The starting design is a nanobody against a hotdog fold thioesterase from Erythrobacteraceae. Its three CDR loops and part of its framework lie across a largely helical surface, reaching neighbouring strands and loops. All structures and binding outcomes here are inferred by computation rather than measured.

Target: MGAEFVSFDKDTNTVTINFTAPEVFITPRGSVQGGLVAGFLDETMGWAHTYSTNGEYSPLMLDVNFSLLRPVRQGPLVAKGTVIKAGKRIVFLSAELMEPDGTILARGTSTCIPTPNPGIDLSVPR

Starting nanobody: QVQLVETGGGLVQPGGSLRLSCTASGFIFRMSSMTWYRQAPGKQRELVAVILSSGGITNYTDSVRGRFTISRDNTKNMVYLQMNSLKPEDTAVYYCNVLFSSSWGQGTQVTVSS

Co-folded model of the target and the binder:
């Protein structure tokens, strides 16, 4: 799997995932294709919600918004996903994709409905 | 373990259509963004299309935009690629994948030839 779970901080409801962008993601211009970056942010937000519920729920995303701030290169990346607010019916999520030094490359936000997902395996984002 | 099975390829004339299917298992399909890639002989594998977990957001490489449509059925754990207006340059082995998997299926051959 190209993504590796690092931690989930219960105080901030923030998941940290390490990710190495493989060569197959790279366009001829040397950067990761934007649709793939959006997909990674979407999944990172999903895991933030899933970890915040100890795997009892996974999100049904109602909307997703992404901003690509800088080119994403092949190599090591860090994603952080956060549950901004967990309401009864609607949960608000955010994510950032960054270089290991903390330079922010992309951001995303989403709203979702918590959906029961028994049997989810928290040991693997994949 | 991630398992991916691509079907629906074949030989078709220019201007024709094919629908590829991908059956996926070994991961949480509903939470995963899914992709189609293709590889022509002697070339690097390239992205064709992406569909996010919600199914409402898609993206395509420029050479197929407007001709190909990616879709998914989360109840069946399936991803599809509807390919219309096929051209000889679309000839390749087509692969589906989950966004972050390093595992690949066998792919399905699409040949566009007059």
């Amino acid at each position: 799997m190209g993504a590796e779970f690092v931690s989930f901080d219960k105080d901030t409801n923030t998941v940290t995932i390490n990710f190495t962008a493989p060569e197959v993601f790279i366009t001829p211009r040397g950067s990761v294709q934007g649709g793939l970056v959006a997909g990674f942010l979407d999944e990172t937000m999903g895991w933030a919600h899933t970890y915040s519920t100890n795997g009892e729920y996974s999100p049904l995303m109602l909307d997703v918004n992404f901003s690509l701030l800088r080119p994403v290169r092949q190599g090591p990346l860090v994603a952080k996903g956060t549950v901004i607010k967990a309401g009864k019916r609607i949960v608000f999520l955010s994510a950032e994709l960054m270089e290991p030094d903390g330079t922010i490359l992309a951001r995303g936000t989403s709203t979702c409905i918590p959906t029961p997902n028994p049997g989810i395996d928290l040991s693997v984002p994949r | 373990q991630v398992q991916l099975v691509e079907t629906g390829g074949g030989l078709v004339q220019p201007g024709g259509s094919l629908r590829l299917s991908c059956t996926a298992s070994g991961f949480i399909f509903r939470m995963s963004s899914m992709t189609w890639y293709r590889q022509a002989p002697g070339k690097q594998r390239e992205l064709v299309a992406v569909i996010l977990s919600s199914g409402g957001i898609t993206n395509y490489t420029d050479s197929v935009r407007g001709r190909f449509t990616i879709s998914r059925d989360n109840t069946k754990n399936m991803v599809y690629l509807q390919m219309n207006s096929l051209k000889p340059e679309d000839t390749a082995v087509y692969y589906c994948n989950v966004l972050f998997s390093s595992s690949w299926g066998q792919g399905t051959q699409v040949t566009v030839s007059s």

Numbering is sequential along each chain, not by an antibody scheme. Each round edits the template, the best nanobody so far.

Q: In round 1, what follows from Phe27 to Asp in CDR1 and Leu99 to Arg in CDR3?

A: The design ranks far lower, with no reliable pose. Phe27 has no steady contact, but Leu99 sits among target Phe25, Leu36, Gly39, Phe40 and Glu43. That mostly nonpolar patch probably suits a charge poorly, though neither edit is tested alone.

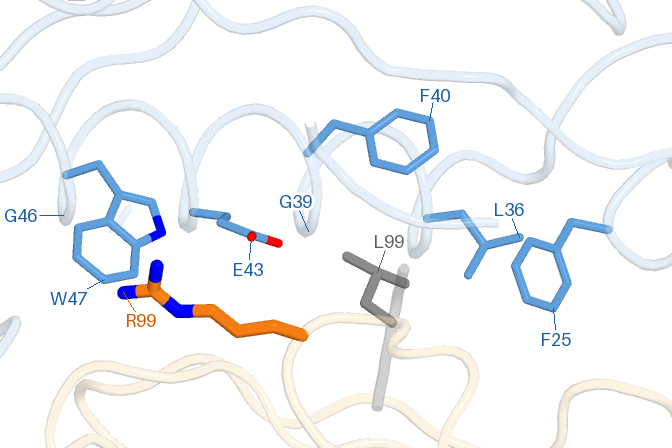
Leu99 to Arg near target Phe25, Leu36 and Phe40, with the old side chain gray, the new one orange and target residues blue. Each close-up shows one of several predicted models, with close polar atoms joined by dashes; some don't hold up in repeat predictions, and the text doesn't count them.

Q: Round 2 changes Ile28 to Gly and Arg30 to Val, both in CDR1. How does it fare?

A: It scores below the template, and its placement is uncertain. Glycine removes the side chain touching target Ile120, while valine's side chain cannot reproduce arginine's hydrogen bonds to target Ser58 and the Pro59 backbone. Either loss could matter.

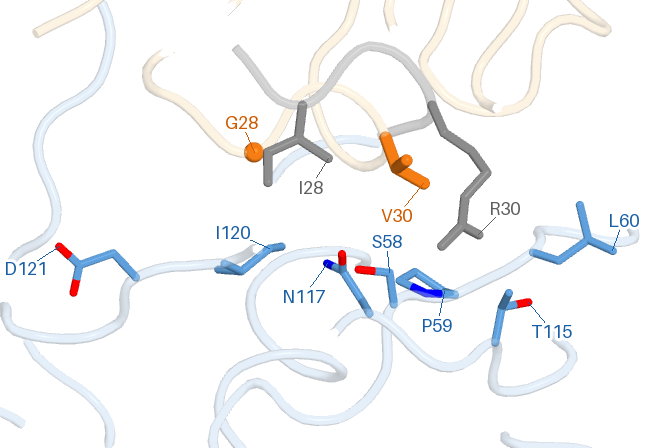
Ile28 to Gly and Arg30 to Val near target Ser58, Pro59 and Ile120.

Q: What do Ser33 to His in CDR1 and Leu99 to Gln do in round 3?

A: Predicted binding is much weaker, and no dependable pose emerges. Ser33's backbone hydrogen-bonds to target Glu43, so a ring may crowd that approach. Glutamine brings a polar amide to leucine's largely hydrophobic surroundings.

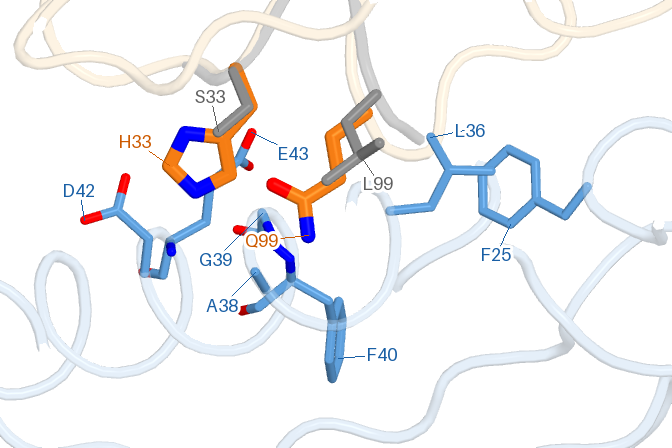
Ser33 to His and Leu99 to Gln, overlaid on the template's pose, near target Phe40 and Glu43.

Q: Round 4 pairs Ser33 to Asp with Leu52 to Gln in CDR2. What happens?

A: The variant ranks far lower and cannot be placed with confidence. Aspartate would put negative charge beside target Glu43. Glutamine may also be a poor replacement for leucine's hydrocarbon against target Ala38, Gly39, Asp42 and Phe66.

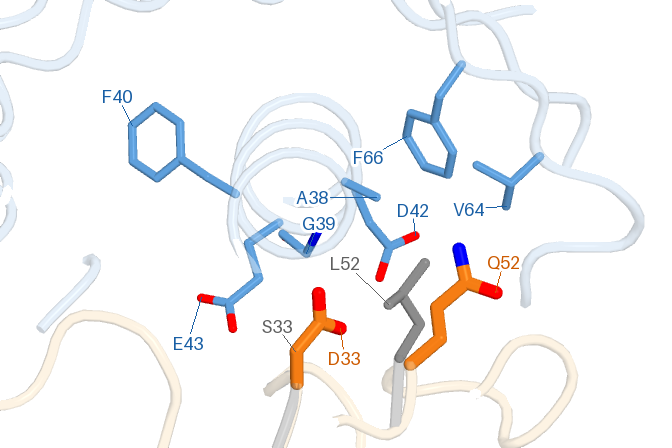
Ser33 to Asp and Leu52 to Gln, overlaid on the template's pose, near target Glu43 and Phe66.

Q: How do Ser33 to Arg and, in CDR2, Asn59 to Arg fare in round 5?

A: They score far below the template, with the pose unresolved. Positive charge might seem to complement target Glu43, but Ser33 approaches it closely and Asn59 lies against target Gly35. Arginine may be too bulky at either site.

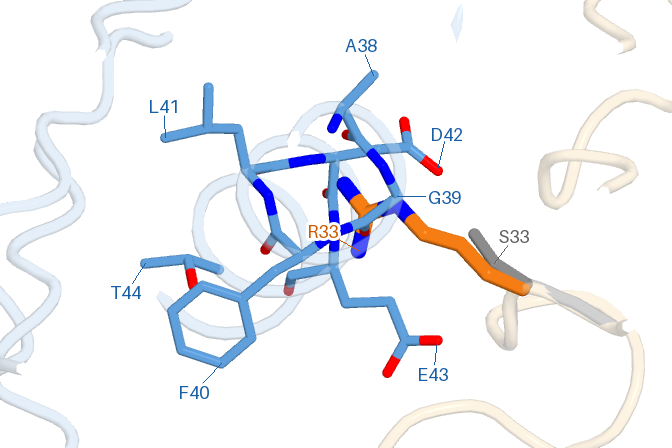
Ser33 to Arg, overlaid on the template's pose, near target Asp42 and Glu43.

Q: Round 6 changes only Ile28 to Leu. What is the effect?

A: The modelled interface improves, and this becomes the template. Both side chains touch target Ile120, so the contacts do not explain the gain.

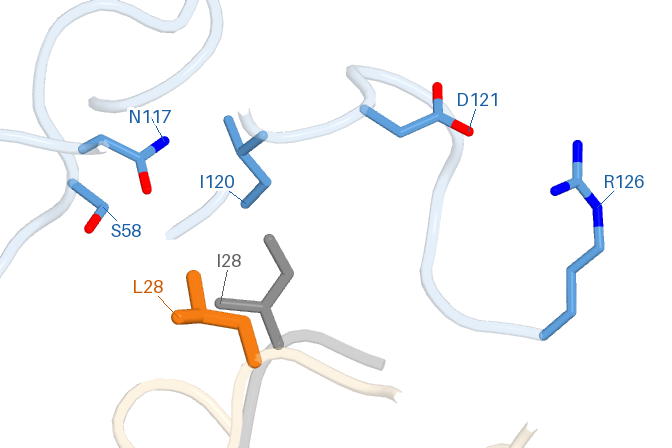
Ile28 to Leu near target Asn117 and Ile120.

Q: In round 7, what comes of Ser54 to Gln in CDR2 with Leu99 to Ala?

A: The design is predicted to bind far more weakly and lacks a trustworthy pose. Ser54 only grazes target Met61, whereas Leu99 meets target Leu36, Gly39, Phe40 and Glu43. Alanine probably leaves that patch underfilled, though glutamine may contribute.

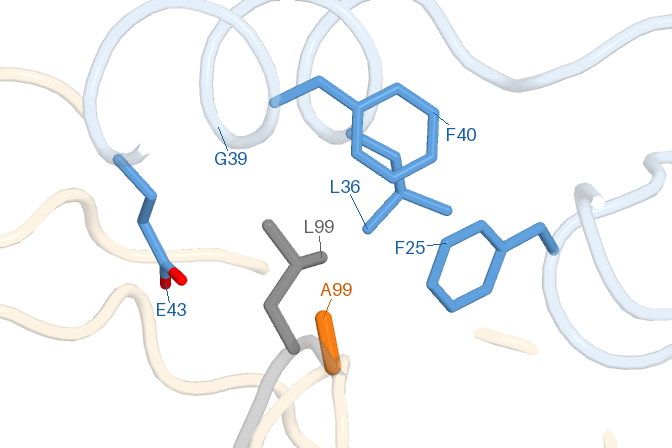
Leu99 to Ala, overlaid on the template's pose, near target Leu36 and Phe40.

Q: Round 8 combines Ser33 to Asp with Phe100 to Ile in CDR3. Where does it rank?

A: Far lower, with no settled placement. Aspartate again risks repulsion from target Glu43, while isoleucine replaces a ring lying against target Ala3, Phe19, Phe40 and Glu43. This round cannot separate the two effects.

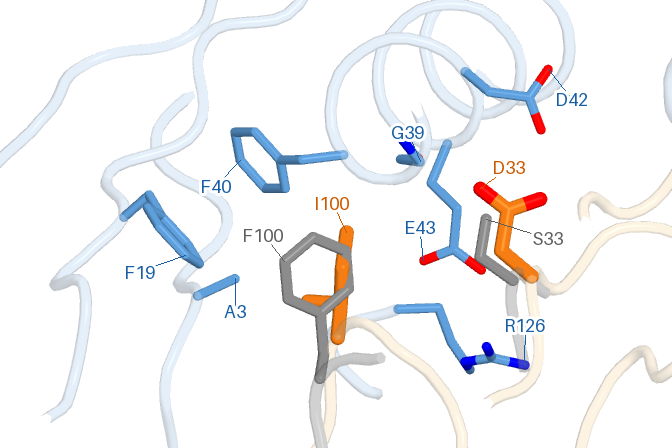
Ser33 to Asp and Phe100 to Ile near target Phe19, Phe40 and Glu43.

Q: What results in round 9 from Arg30 to Gln and, in CDR2, Gly55 to Ser?

A: The design ranks higher, and both edits enter the template. Position 30 trades target Ser58 and Thr115 for a hydrogen bond to Asn117 and contact with Ile120. Where glycine has no steady partner, Ser55 bonds to target Asp42 through backbone and hydroxyl, both good donors for a carboxylate. The pose also shifts, bringing binder Met31 to target Thr50 and into a backbone hydrogen bond with Trp47, so neither edit can claim the gain alone.

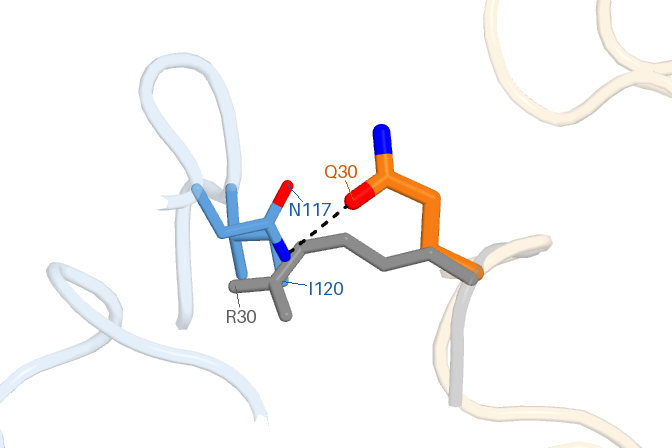
Arg30 to Gln near target Asn117 and Ile120, with the old binder overlaid on the new pose.

Q: Round 10 edits CDR3 with Leu99 to Pro and Ser101 to Gly. What follows?

A: The modelled interface deteriorates. Proline keeps contact with target Phe25 but loses Gly39, as does neighbouring binder Phe100. Position 101 only brushes the target's N-terminus before and after. Reduced packing or an altered loop shape could be responsible.

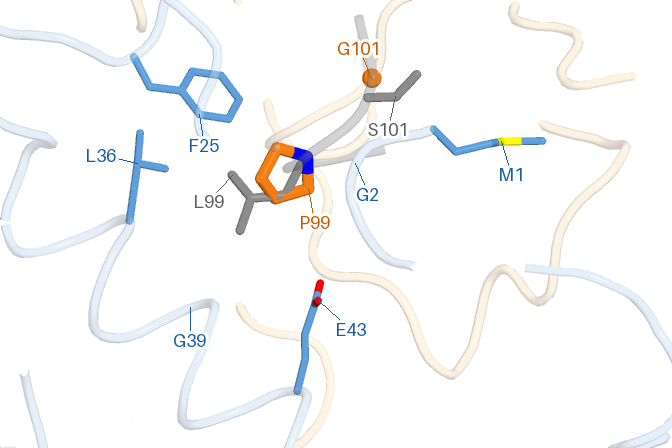
Leu99 to Pro and Ser101 to Gly near target Gly2, Phe25 and Gly39.

Q: What does Ser102 to Asn, also in CDR3, do in round 11?

A: It ranks about level, so the template stands. Neither side chain holds a lasting contact with the target, which probably explains the indifference.

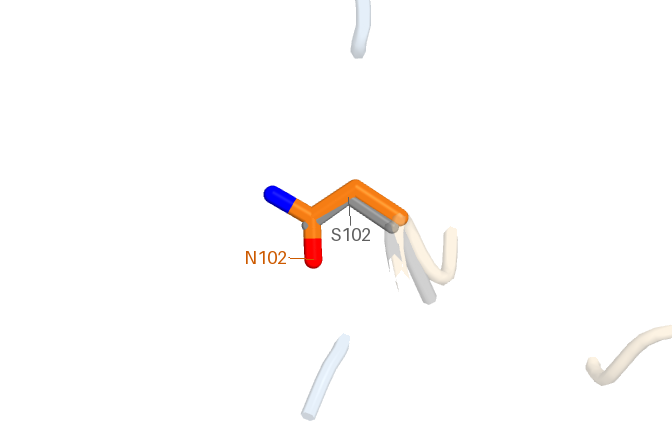
Ser102 to Asn, with no target residue close enough to draw.

Q: Round 12 changes Leu28 to Ile and Phe100 to Ile. How does it compare?

A: It scores above the template and replaces it. The restored Ile28 meets target Trp47 and Ile120 instead of Val124. Ile100 keeps target Gly2, Phe19 and Phe40 and adds Ala3, but gives up Phe25, Gly39, Glu43 and a backbone hydrogen bond to Gly2. Credit cannot be divided, but a smaller hydrophobe appears sufficient here, which points to Asp33 as the likelier problem in round 8.

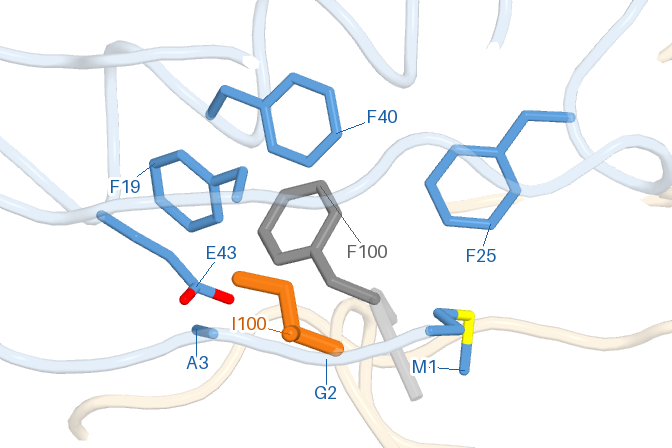
Phe100 to Ile near target Ala3, Phe19 and Phe40.

Q: In round 13, what is the outcome of Ser33 to Glu with Ser54 to Met?

A: Binding is predicted to be much weaker. Glu33 loses serine's hydrogen bonds to target Glu43 and sets its charge near both Asp42 and Glu43. Met54 adds contact with target Gly46 and Pro59 but loses the backbone pairing with Met61. Repulsion is a plausible cause, though it is not isolated.

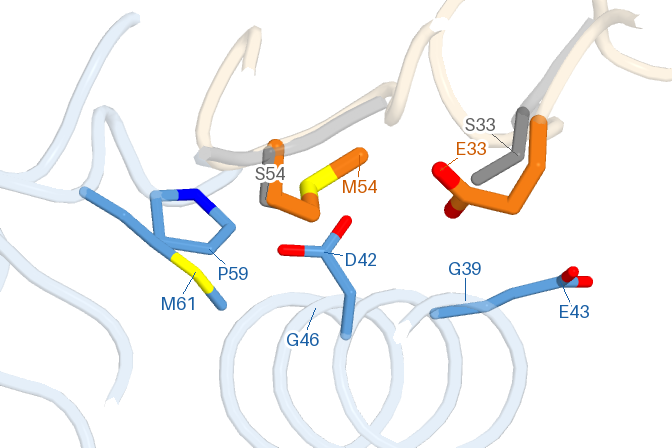
Ser33 to Glu and Ser54 to Met near target Asp42, Glu43 and Met61.

Q: Round 14 makes one edit, Met31 to Thr in CDR1. What happens?

A: The modelled interface deteriorates sharply. Methionine's contacts with target Gly46, Trp47 and Ile120 give way to a backbone hydrogen bond to Arg126. Short, polar threonine apparently cannot cover the surface that a long, flexible hydrophobe reaches.

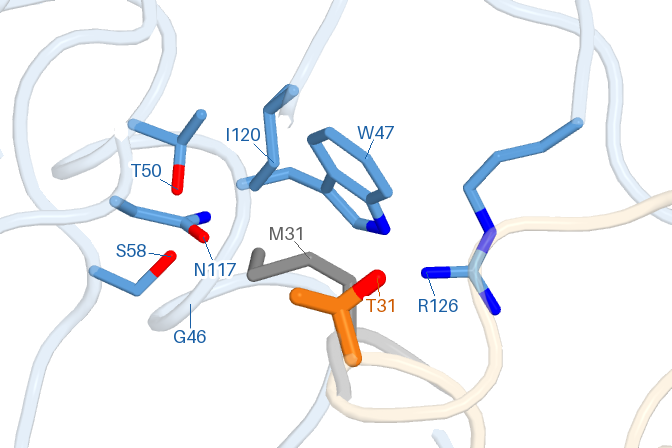
Met31 to Thr near target Trp47, Ile120 and Arg126.

Q: How does round 15 turn out, with Met31 to Asn and Ile100 to Val?

A: It ranks far lower. Asn31 still touches target Trp47 and hydrogen-bonds to Thr50 and Ser58, but loses Gly46 and Ile120. Val100 loses target Ala3, and binder Ser33 drops a hydrogen bond to target Glu43. The new polar contacts seem not to repay these combined losses.

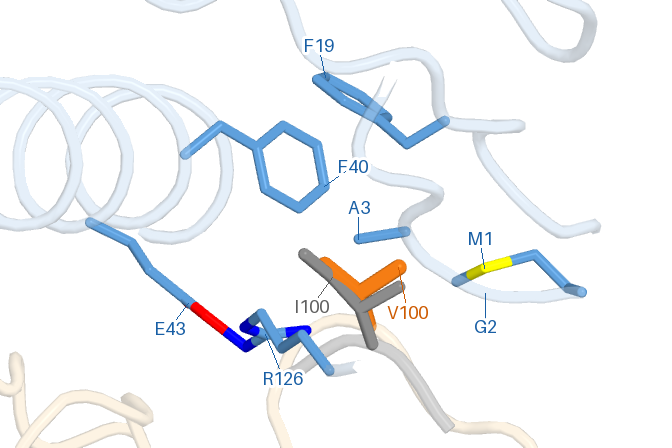
Ile100 to Val near target Ala3, Phe19 and Phe40.

Q: Round 16 edits CDR2 with Ser53 to Lys and Ser55 to Val. What is the result?

A: The design scores far below the template. Both serines hydrogen-bond to target Asp42 through backbone and side chain. Lys53 makes a salt bridge to that aspartate and bonds to its backbone, but Val55, lacking a hydroxyl, leaves it for target Leu62. The salt bridge appears a poor substitute for the serine network.

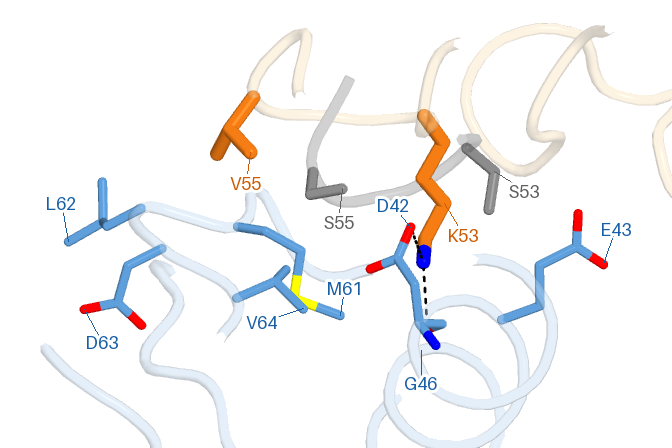
Ser53 to Lys and Ser55 to Val near target Asp42, Met61 and Leu62.

The best design is the template from round 12. It carries Arg30 to Gln, Gly55 to Ser and Phe100 to Ile, and ranks far higher than the start, with moderate confidence in its predicted interface.

Final nanobody: QVQLVETGGGLVQPGGSLRLSCTASGFIFQMSSMTWYRQAPGKQRELVAVILSSSGITNYTDSVRGRFTISRDNTKNMVYLQMNSLKPEDTAVYYCNVLISSSWGQGTQVTVSS

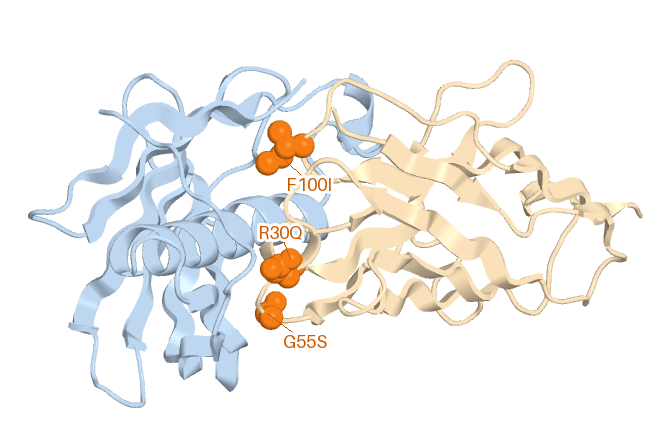
The final complex, with the target pale blue, the binder pale orange and side chains that differ from the start as orange spheres.

The predictions favor small, neutral hydrogen-bond donors facing the target's acidic pair: binder Ser33 at Glu43, and binder Ser53, Ser54 and Ser55 around Asp42. Around this polar centre they favor hydrophobic side chains, with binder Ile28 and Met31 against target Trp47 and Ile120, binder Leu52 against target Phe66, and binder Leu99 and Ile100 over target Phe19, Phe25, Leu36 and Phe40. Binder Gln30 adds a hydrogen bond to target Asn117.

They disfavor bulky or charged residues at binder position 33, shorter polar residues at 31, polar or smaller replacements for Leu99, and trading the CDR2 serines for a salt bridge. The case for Met31 rests on an isolated edit, while most other preferences are inferred from paired ones.